Nanobody mutations at a helical site on a MalT-like TPR protein

A histidine stands out on this stretch of helical surface, with leucines and an alanine on one side of it in the modelled site and acidic side chains close by. It belongs to a MalT-like TPR region domain-containing protein from Acidovorax sp. CF316, and the binder is a nanobody of 113 residues. Nothing here has been measured: every structure and every effect on binding comes from a structure prediction model.

Target sequence: MATAAAPAMAERLCHSGGQNPTPQSHPMHLQQCLVKATLLASRGRLDEAIDTVRQGLGPVPPGGSQDGVRDRLQRLELEVLLADLLGASGRTEESAAVARQALDQLLASGLDADLTHPLLELANGILDGRSSA

Starting nanobody: DVQLQASGGGSVQAGGSLRLSCVASQNISRAKPVGWYRQVPGSQRERVALIVGDRTGYAGSVEGRFTISRDNAKNSIYLQMNNLKPEDSAVYYCRAWHRRSYWGQGTQVTVSS

Co-folded model of the target and the binder:
Amino acid sequence: MATAAAPAMAERLCHSGGQNPTPQSHPMHLQQCLVKATLLASRGRLDEAIDTVRQGLGPVPPGGSQDGVRDRLQRLELEVLLADLLGASGRTEESAAVARQALDQLLASGLDADLTHPLLELANGILDGRSSA
Amino acid sequence: DVQLQASGGGSVQAGGSLRLSCVASQNISRAKPVGWYRQVPGSQRERVALIVGDRTGYAGSVEGRFTISRDNAKNSIYLQMNNLKPEDSAVYYCRAWHRRSYWGQGTQVTVSS
């Protein structure tokens, strides 16, 4: 229940970013973008899902040491989702570049592998050409 | 359940080398991460190295000195440890994810000055 924000509410928070500016590193903002993008992708709206993920990530490269563990993990979740969406939309070179960077960050991070192993599996699968299935 | 057996520990002088081995009781897919961790008494286990597919990652304190590898035909994971330092002394554990994570029994590495 607490993890399932209503789709309309999640869409408002991510889609209407210009009307109510949201802190880009706030955990609820990142989580809401993840939920909205996942729903859009499940309905085949890949370009909208990609736009949603990019709005959540913003222009700043990931990996700020001031972010908490949850924020760092959520940013990596969005990066891996972005790579998956790019692959599903046929943008294979972009997908591989994002997946490689995300995987390198995951492998170099001090984050607990219990938290990161699903992302490691997904990012590696994208690079091996398995995630599009 | 997956059983993991680690071996290859021992005592060595600083600057020396050791190779740890870990044998799994079942095949672990290359798509699943496997790794090595270490623990000094009184501290939490720390990650030393991870491998998934062909990509590897290392703790900064061991990068350039340690190499993780896997041989899926032998259900084995290895850690080659070169240029060992006294601060590398610890119990080393292998870990694999196969529906959930599993830990091997530790193997002691002792590096003397």

Residues are numbered sequentially along each chain, without an antibody numbering scheme. In the starting model, the nanobody's Pro33 and Trp97 both rest against that histidine, the target's His117. The nanobody's Lys32 and Arg95 form salt bridges with the target's Glu121 and Asp114, respectively, while its CDR2 lies over the target's Leu103, Leu107, Asn124 and Leu127. Each mutant is built on the running best and compared with it. All mutations are in the nanobody.

The first mutant combines G57S and W97Y. Gly57 in CDR2 only grazes the target's Leu107, while Trp97 in CDR3 lies against Ala113 and His117 and hydrogen bonds to Asp114. The mutant is predicted to bind much worse, and the model cannot place it with confidence. A tyrosine may be unable to reproduce the indole's broad face and well-placed hydrogen bond donor, but the serine could also be responsible.

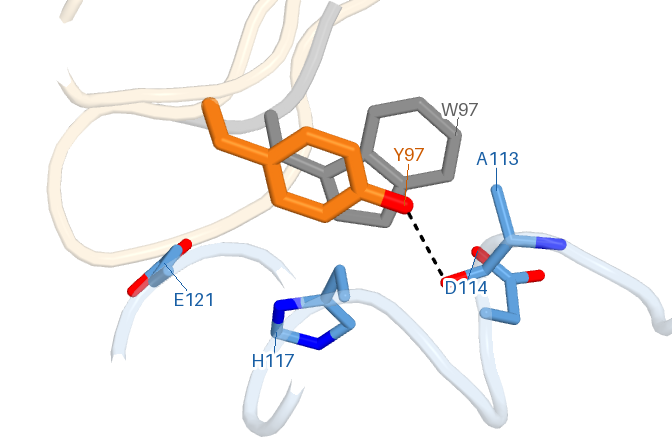
W97Y near the target's Ala113, Asp114, His117 and Glu121, with the old side chain in gray, the new one in orange and target residues in blue. The close-ups each come from a single predicted structure, whose polar contacts are dashed; the text follows the consensus of the predictions, so the two can differ.

A31G and V34A both fall in CDR1. Ala31 brushes the target's Glu121 and Asn124, and Val34 makes no lasting contact. This pair is predicted to bind better and becomes the running best. Gly31 and Ala34 touch the target no more than their predecessors did, so their contacts do not explain the gain. Smaller residues on either side of Lys32 and Pro33 may let the loop settle more comfortably. In this model the nanobody's Arg55 also pairs with the target's Asp128 instead of Asp104.

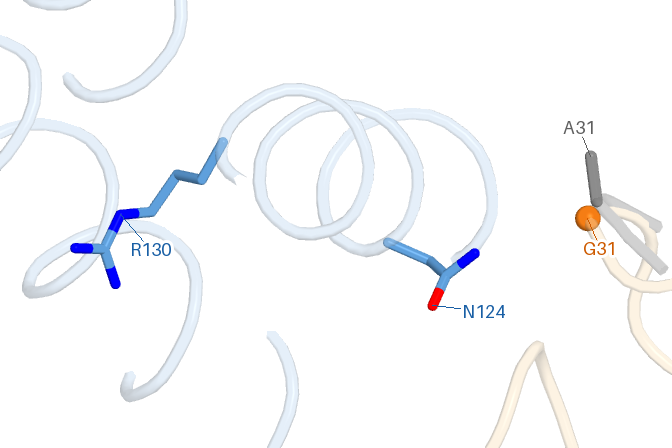
A31G beside the target's Asn124 and Arg130.

R55F and R95Y replace arginines with aromatic rings. Arg55 in CDR2 lies along the target's Leu103 and Leu127, hydrogen bonds to Asn124 and pairs with Asp128, and Arg95 in CDR3 pairs with Asp114. Predicted binding is far worse. Phe55 keeps the leucine contacts and meets the target's Arg100, while Tyr95 settles against Ala113 and His117, and the nanobody's Trp97 loses touch with Ala113. The added packing apparently cannot make up for the lost salt bridges, though the cost cannot be divided between the positions.

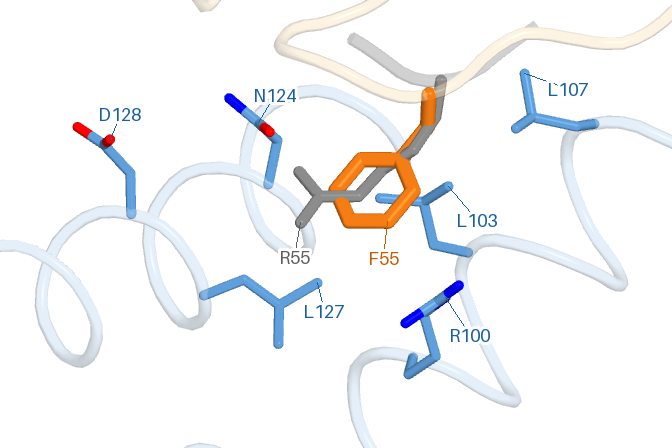
R55F among the target's Arg100, Leu103, Leu107, Asn124, Leu127 and Asp128.

Next come R30T and G57P. Arg30 in CDR1 forms a salt bridge with the target's Asp128, and Gly57 sits lightly against Leu107. The prediction is for much worse binding, with no reliable placement on the target. Threonine gives up the charge, and proline restricts the backbone where glycine left it free, so either could matter.

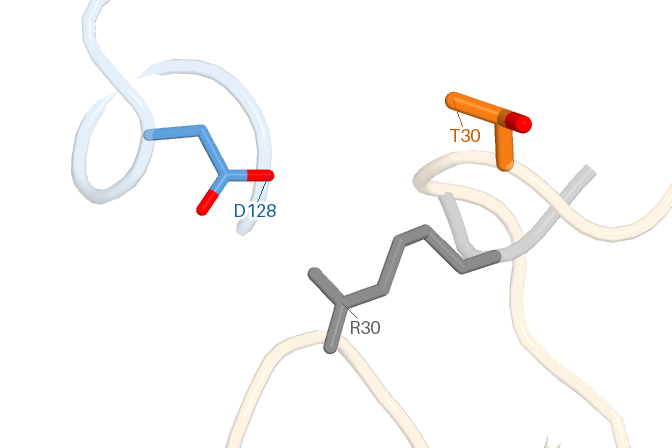
R30T near the target's Asp128.

P33I is paired with G53K. Pro33 in CDR1 nestles against the target's His117, Leu120 and Glu121, while Gly53 in CDR2 just reaches Asn124. This mutant is predicted to bind far worse, and no dependable complex emerges. Proline's compact ring probably both shapes the loop and fits the helix surface, although a long lysine in place of glycine could be disruptive too.

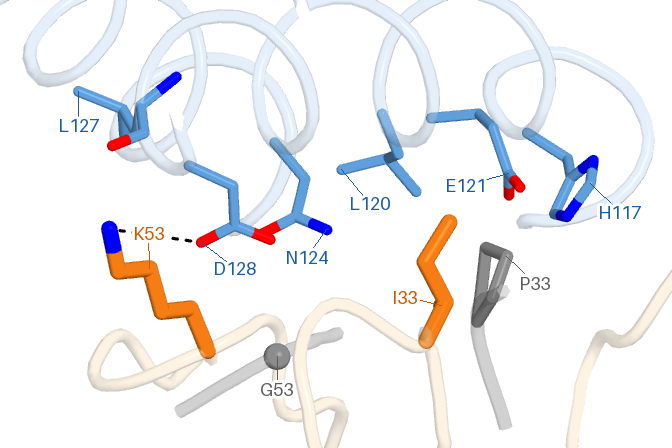
P33I and G53K with the target's His117, Leu120, Glu121, Asn124, Leu127 and Asp128.

P33N and W97S change both residues that rest on the target's His117, with Pro33 also covering Leu120 and Glu121, and Trp97 covering Ala113. The model predicts much worse binding and leaves the nanobody's position uncertain. Small polar side chains would plausibly leave this largely nonpolar patch poorly covered.

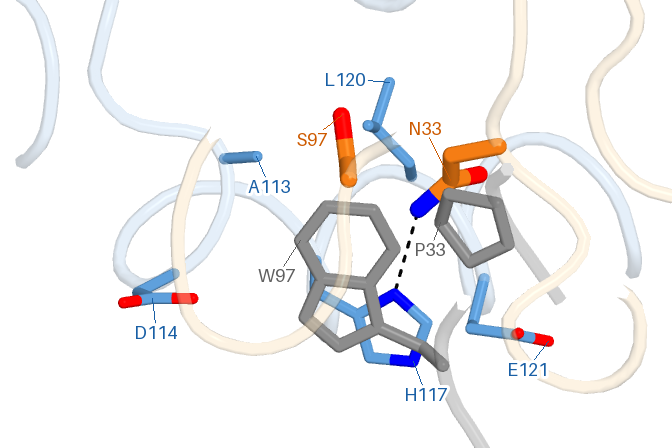
P33N and W97S facing the target's Ala113, Asp114, His117, Leu120 and Glu121.

R55K and Y58G are both in CDR2. Arg55 spans the target's Leu103, Leu127, Asn124 and Asp128, whereas Tyr58 only skims Leu107. The pair is predicted to bind worse. Lys55 keeps only the Leu103 contact and sits near the like charge of the target's Arg100, Gly58 still skims Leu107, and the nanobody's Arg30 loses its bridge to Asp128. Positive charge alone seems insufficient at 55, perhaps because arginine's branched tip can serve several partners at once. Removing the tyrosine may contribute as well.

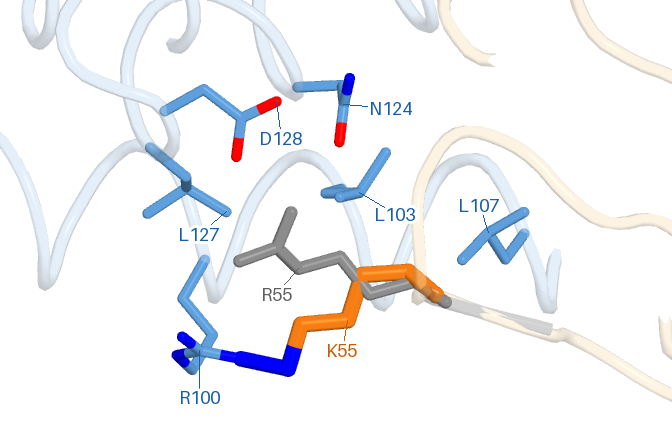
R55K with the target's Arg100, Leu103, Leu107, Asn124, Leu127 and Asp128.

L50T and V52A shorten neighbouring CDR2 side chains. Leu50 lightly touches the target's Leu107, Ala113 and Leu120, and Val52 presses on Leu120 and Asn124. Binding is predicted to be far worse, and the model finds no convincing arrangement. The likely cause is a loss of nonpolar bulk over the target's leucines.

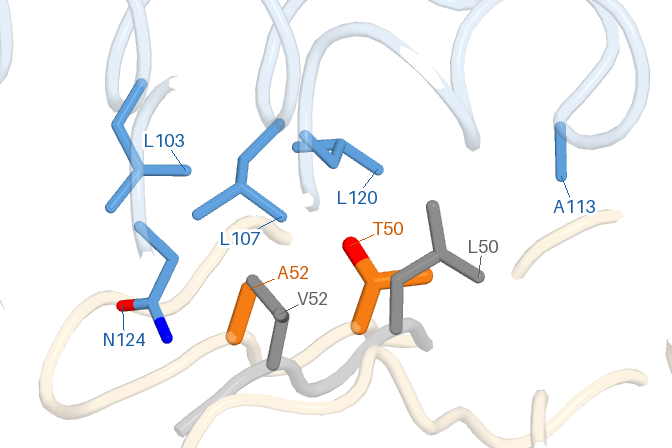
V52A and L50T opposite the target's Leu103, Leu107, Ala113, Leu120 and Asn124.

Another mutant joins L50T to G57I. Both original residues lie at the edge of the target's Leu107, with Leu50 also near Ala113 and Leu120. It is predicted to bind much worse and cannot be positioned with confidence. Serine, proline and isoleucine at 57 have now each accompanied this result, suggesting a need for glycine's small size or flexibility, though none appears without a second mutation.

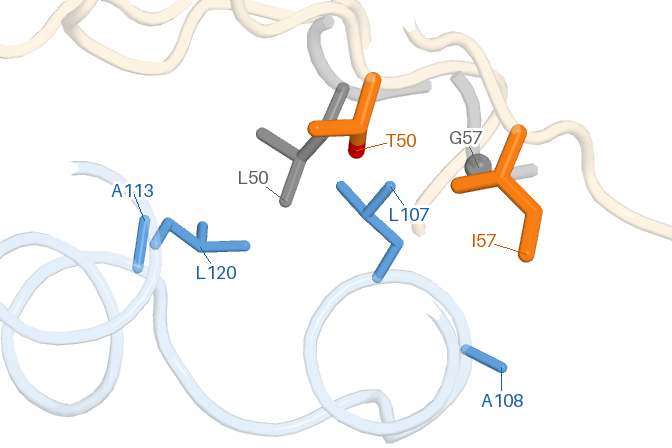
G57I and L50T near the target's Leu107, Ala108, Ala113 and Leu120.

G31A restores the starting alanine, here together with W97Y. Gly31 grazes the target's Glu121 and Asn124, and Trp97 covers Ala113 and His117. Far worse binding is predicted. Tyr97 packs against His117 and hydrogen bonds to it but no longer covers Ala113. Ala31 brushes only Glu121, and the nanobody's Arg30 parts from Asp128. The smaller ring seems an incomplete substitute for tryptophan, but the alanine may share the blame.

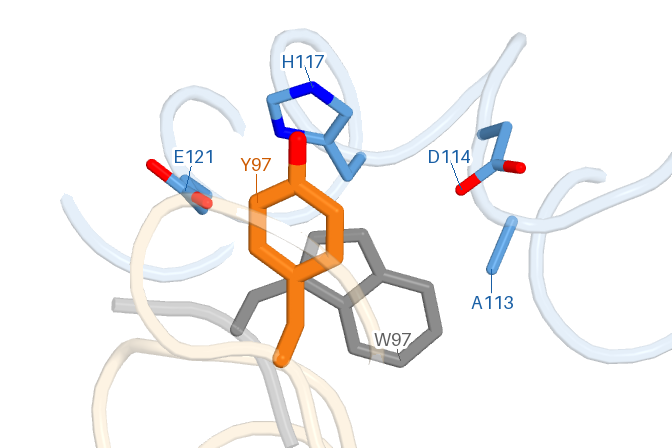
W97Y beside the target's Ala113, Asp114, His117 and Glu121.

G31I and P33S alter CDR1, where Gly31 hovers by the target's Glu121 and Asn124 and Pro33 fits against His117, Leu120 and Glu121. The mutant is predicted to bind much worse, with no trustworthy model of the complex. Adding a branched residue at 31 while removing the ring at 33 probably changes the shape of the loop.

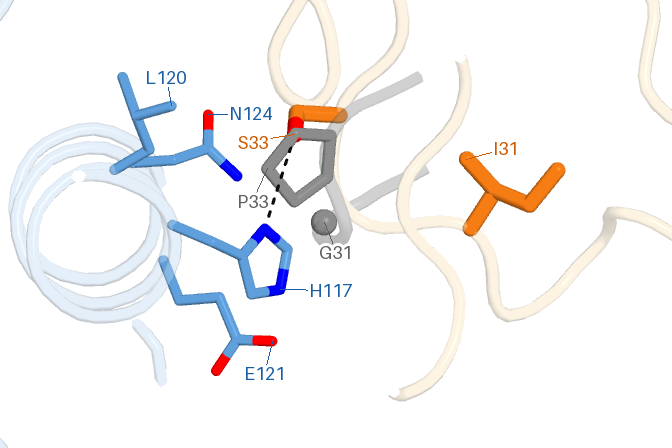
P33S and G31I with the target's His117, Leu120, Glu121 and Asn124.

V52T and T56D make CDR2 more polar. Val52 contacts the target's Leu120 and Asn124, and Thr56 just touches Leu107. Predicted binding is worse. The new residues keep those contacts, but the nanobody's Arg55 leaves Asn124, Leu127 and Asp128 for Asp104, next to the target's positively charged Arg100. That shift may account for the decline, as may placing a hydroxyl and a carboxylate beside leucines.

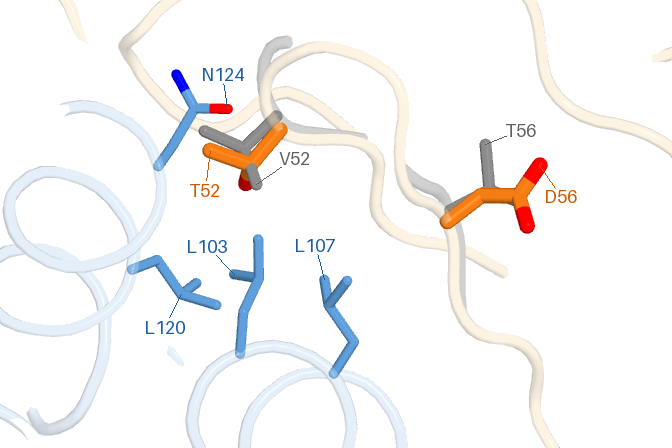
V52T and T56D near the target's Leu103, Leu107, Leu120 and Asn124.

T56A comes with R95K. Thr56 sits at the fringe of the target's Leu107, and Arg95 pairs with Asp114. This mutant is predicted to bind better, and both mutations pass into the running best. Ala56 still grazes Leu107, and Lys95 keeps the salt bridge. Elsewhere in the nanobody, Leu50 now packs against Ala113 and Leu120, and the framework's Arg47 hydrogen bonds to the backbone of Leu111, although Arg30 loses Asp128. The slimmer side chains may allow closer seating, but neither can be credited alone.

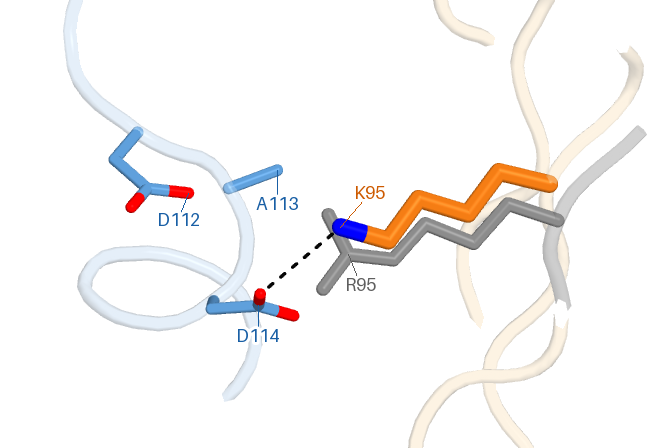
R95K beside the target's Asp112, Ala113 and Asp114.

P33F and S101H introduce aromatic rings. Pro33 lies against the target's His117, Leu120 and Glu121, and Ser101 in CDR3 hydrogen bonds to Asp114. The model predicts far worse binding and offers no firm placement. Phenylalanine may be too large for the proline's niche, and histidine may not preserve the serine's hydrogen bond.

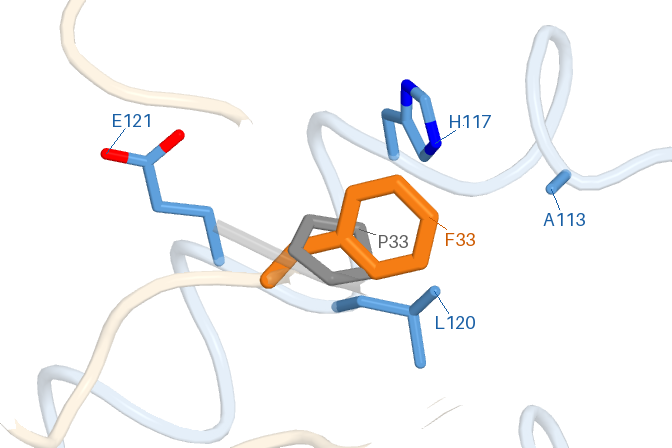
P33F facing the target's Ala113, His117, Leu120 and Glu121.

G31F is combined with A56T, a return to the starting threonine. Gly31 lies loosely by the target's Glu121, Asn124 and Arg130, and Ala56 by Leu107. The pair is predicted to bind worse. Phe31 only brushes Glu121, Asn124 and Asp128, and Thr56 only brushes Leu107. The contacts offer little explanation, beyond showing that the extra bulk gains no real packing.

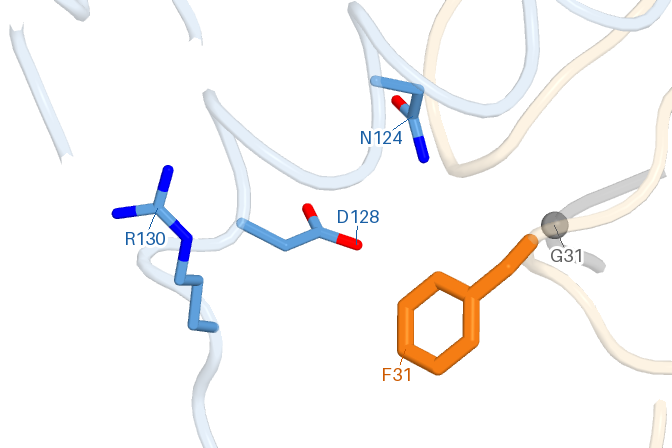
G31F near the target's Asn124, Asp128 and Arg130.

P33V and V52L exchange nonpolar residues that share the target's Leu120, with Pro33 also on His117 and Glu121, and Val52 on Asn124. Binding is predicted to be much worse. Val33 keeps the proline's contacts and adds a backbone hydrogen bond to Glu121, which Leu52 now also reaches. However, the nanobody's Lys32 stops packing on Glu121, its Leu50 leaves Leu120, and its Arg47 loses the bond to Leu111. The larger residues may be holding their neighbours away from the target.

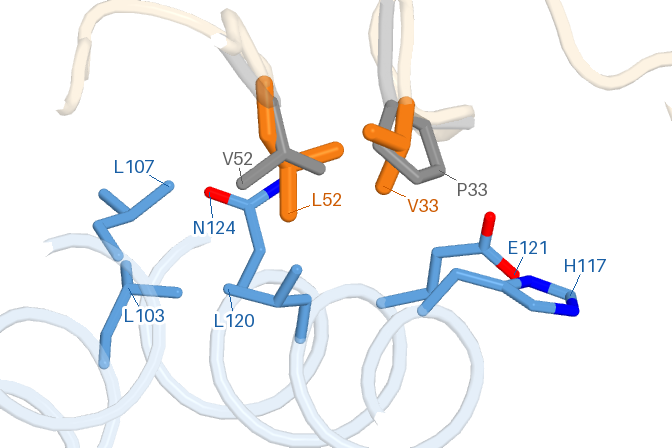
V52L and P33V with the target's Leu103, Leu107, His117, Leu120, Glu121 and Asn124.

The best design overall carries A31G, V34A, T56A and R95K. It is predicted to bind far better than the starting nanobody, and its interface is modelled with confidence.

Final nanobody: DVQLQASGGGSVQAGGSLRLSCVASQNISRGKPAGWYRQVPGSQRERVALIVGDRAGYAGSVEGRFTISRDNAKNSIYLQMNNLKPEDSAVYYCKAWHRRSYWGQGTQVTVSS

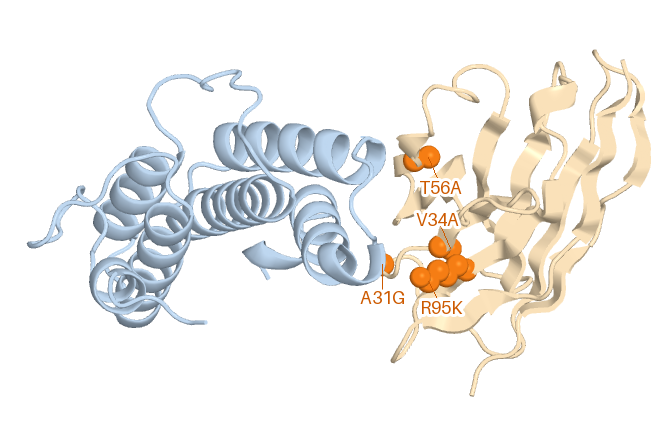
The whole final complex, with the target in pale blue, the nanobody in pale orange and side chains that differ from the start as orange spheres.

Because the mutations come in pairs, preferences at single positions remain inferences. The predictions favor a closely fitted nonpolar centre: proline at 33 and tryptophan at 97 on the target's His117, with leucine at 50 and valine at 52 over its Leu120 and surroundings. Around that centre they favor positive side chains facing the target's acids, with Lys32 on Glu121, lysine or arginine at 95 on Asp114, and Arg55 lying across Leu103 and Leu127 to reach Asn124 and Asp128. The nanobody's Ser101 and Arg47 add hydrogen bonds to the target's Asp114 and the backbone of Leu111.

At the nanobody's margins, the predictions favor small residues: glycine at 31 and 57, and alanine at 34 and 56. They argue against replacing Pro33 or Trp97, trading the salt bridges for aromatic packing, making the CDR2 face more polar, or adding bulk where the fit is already close.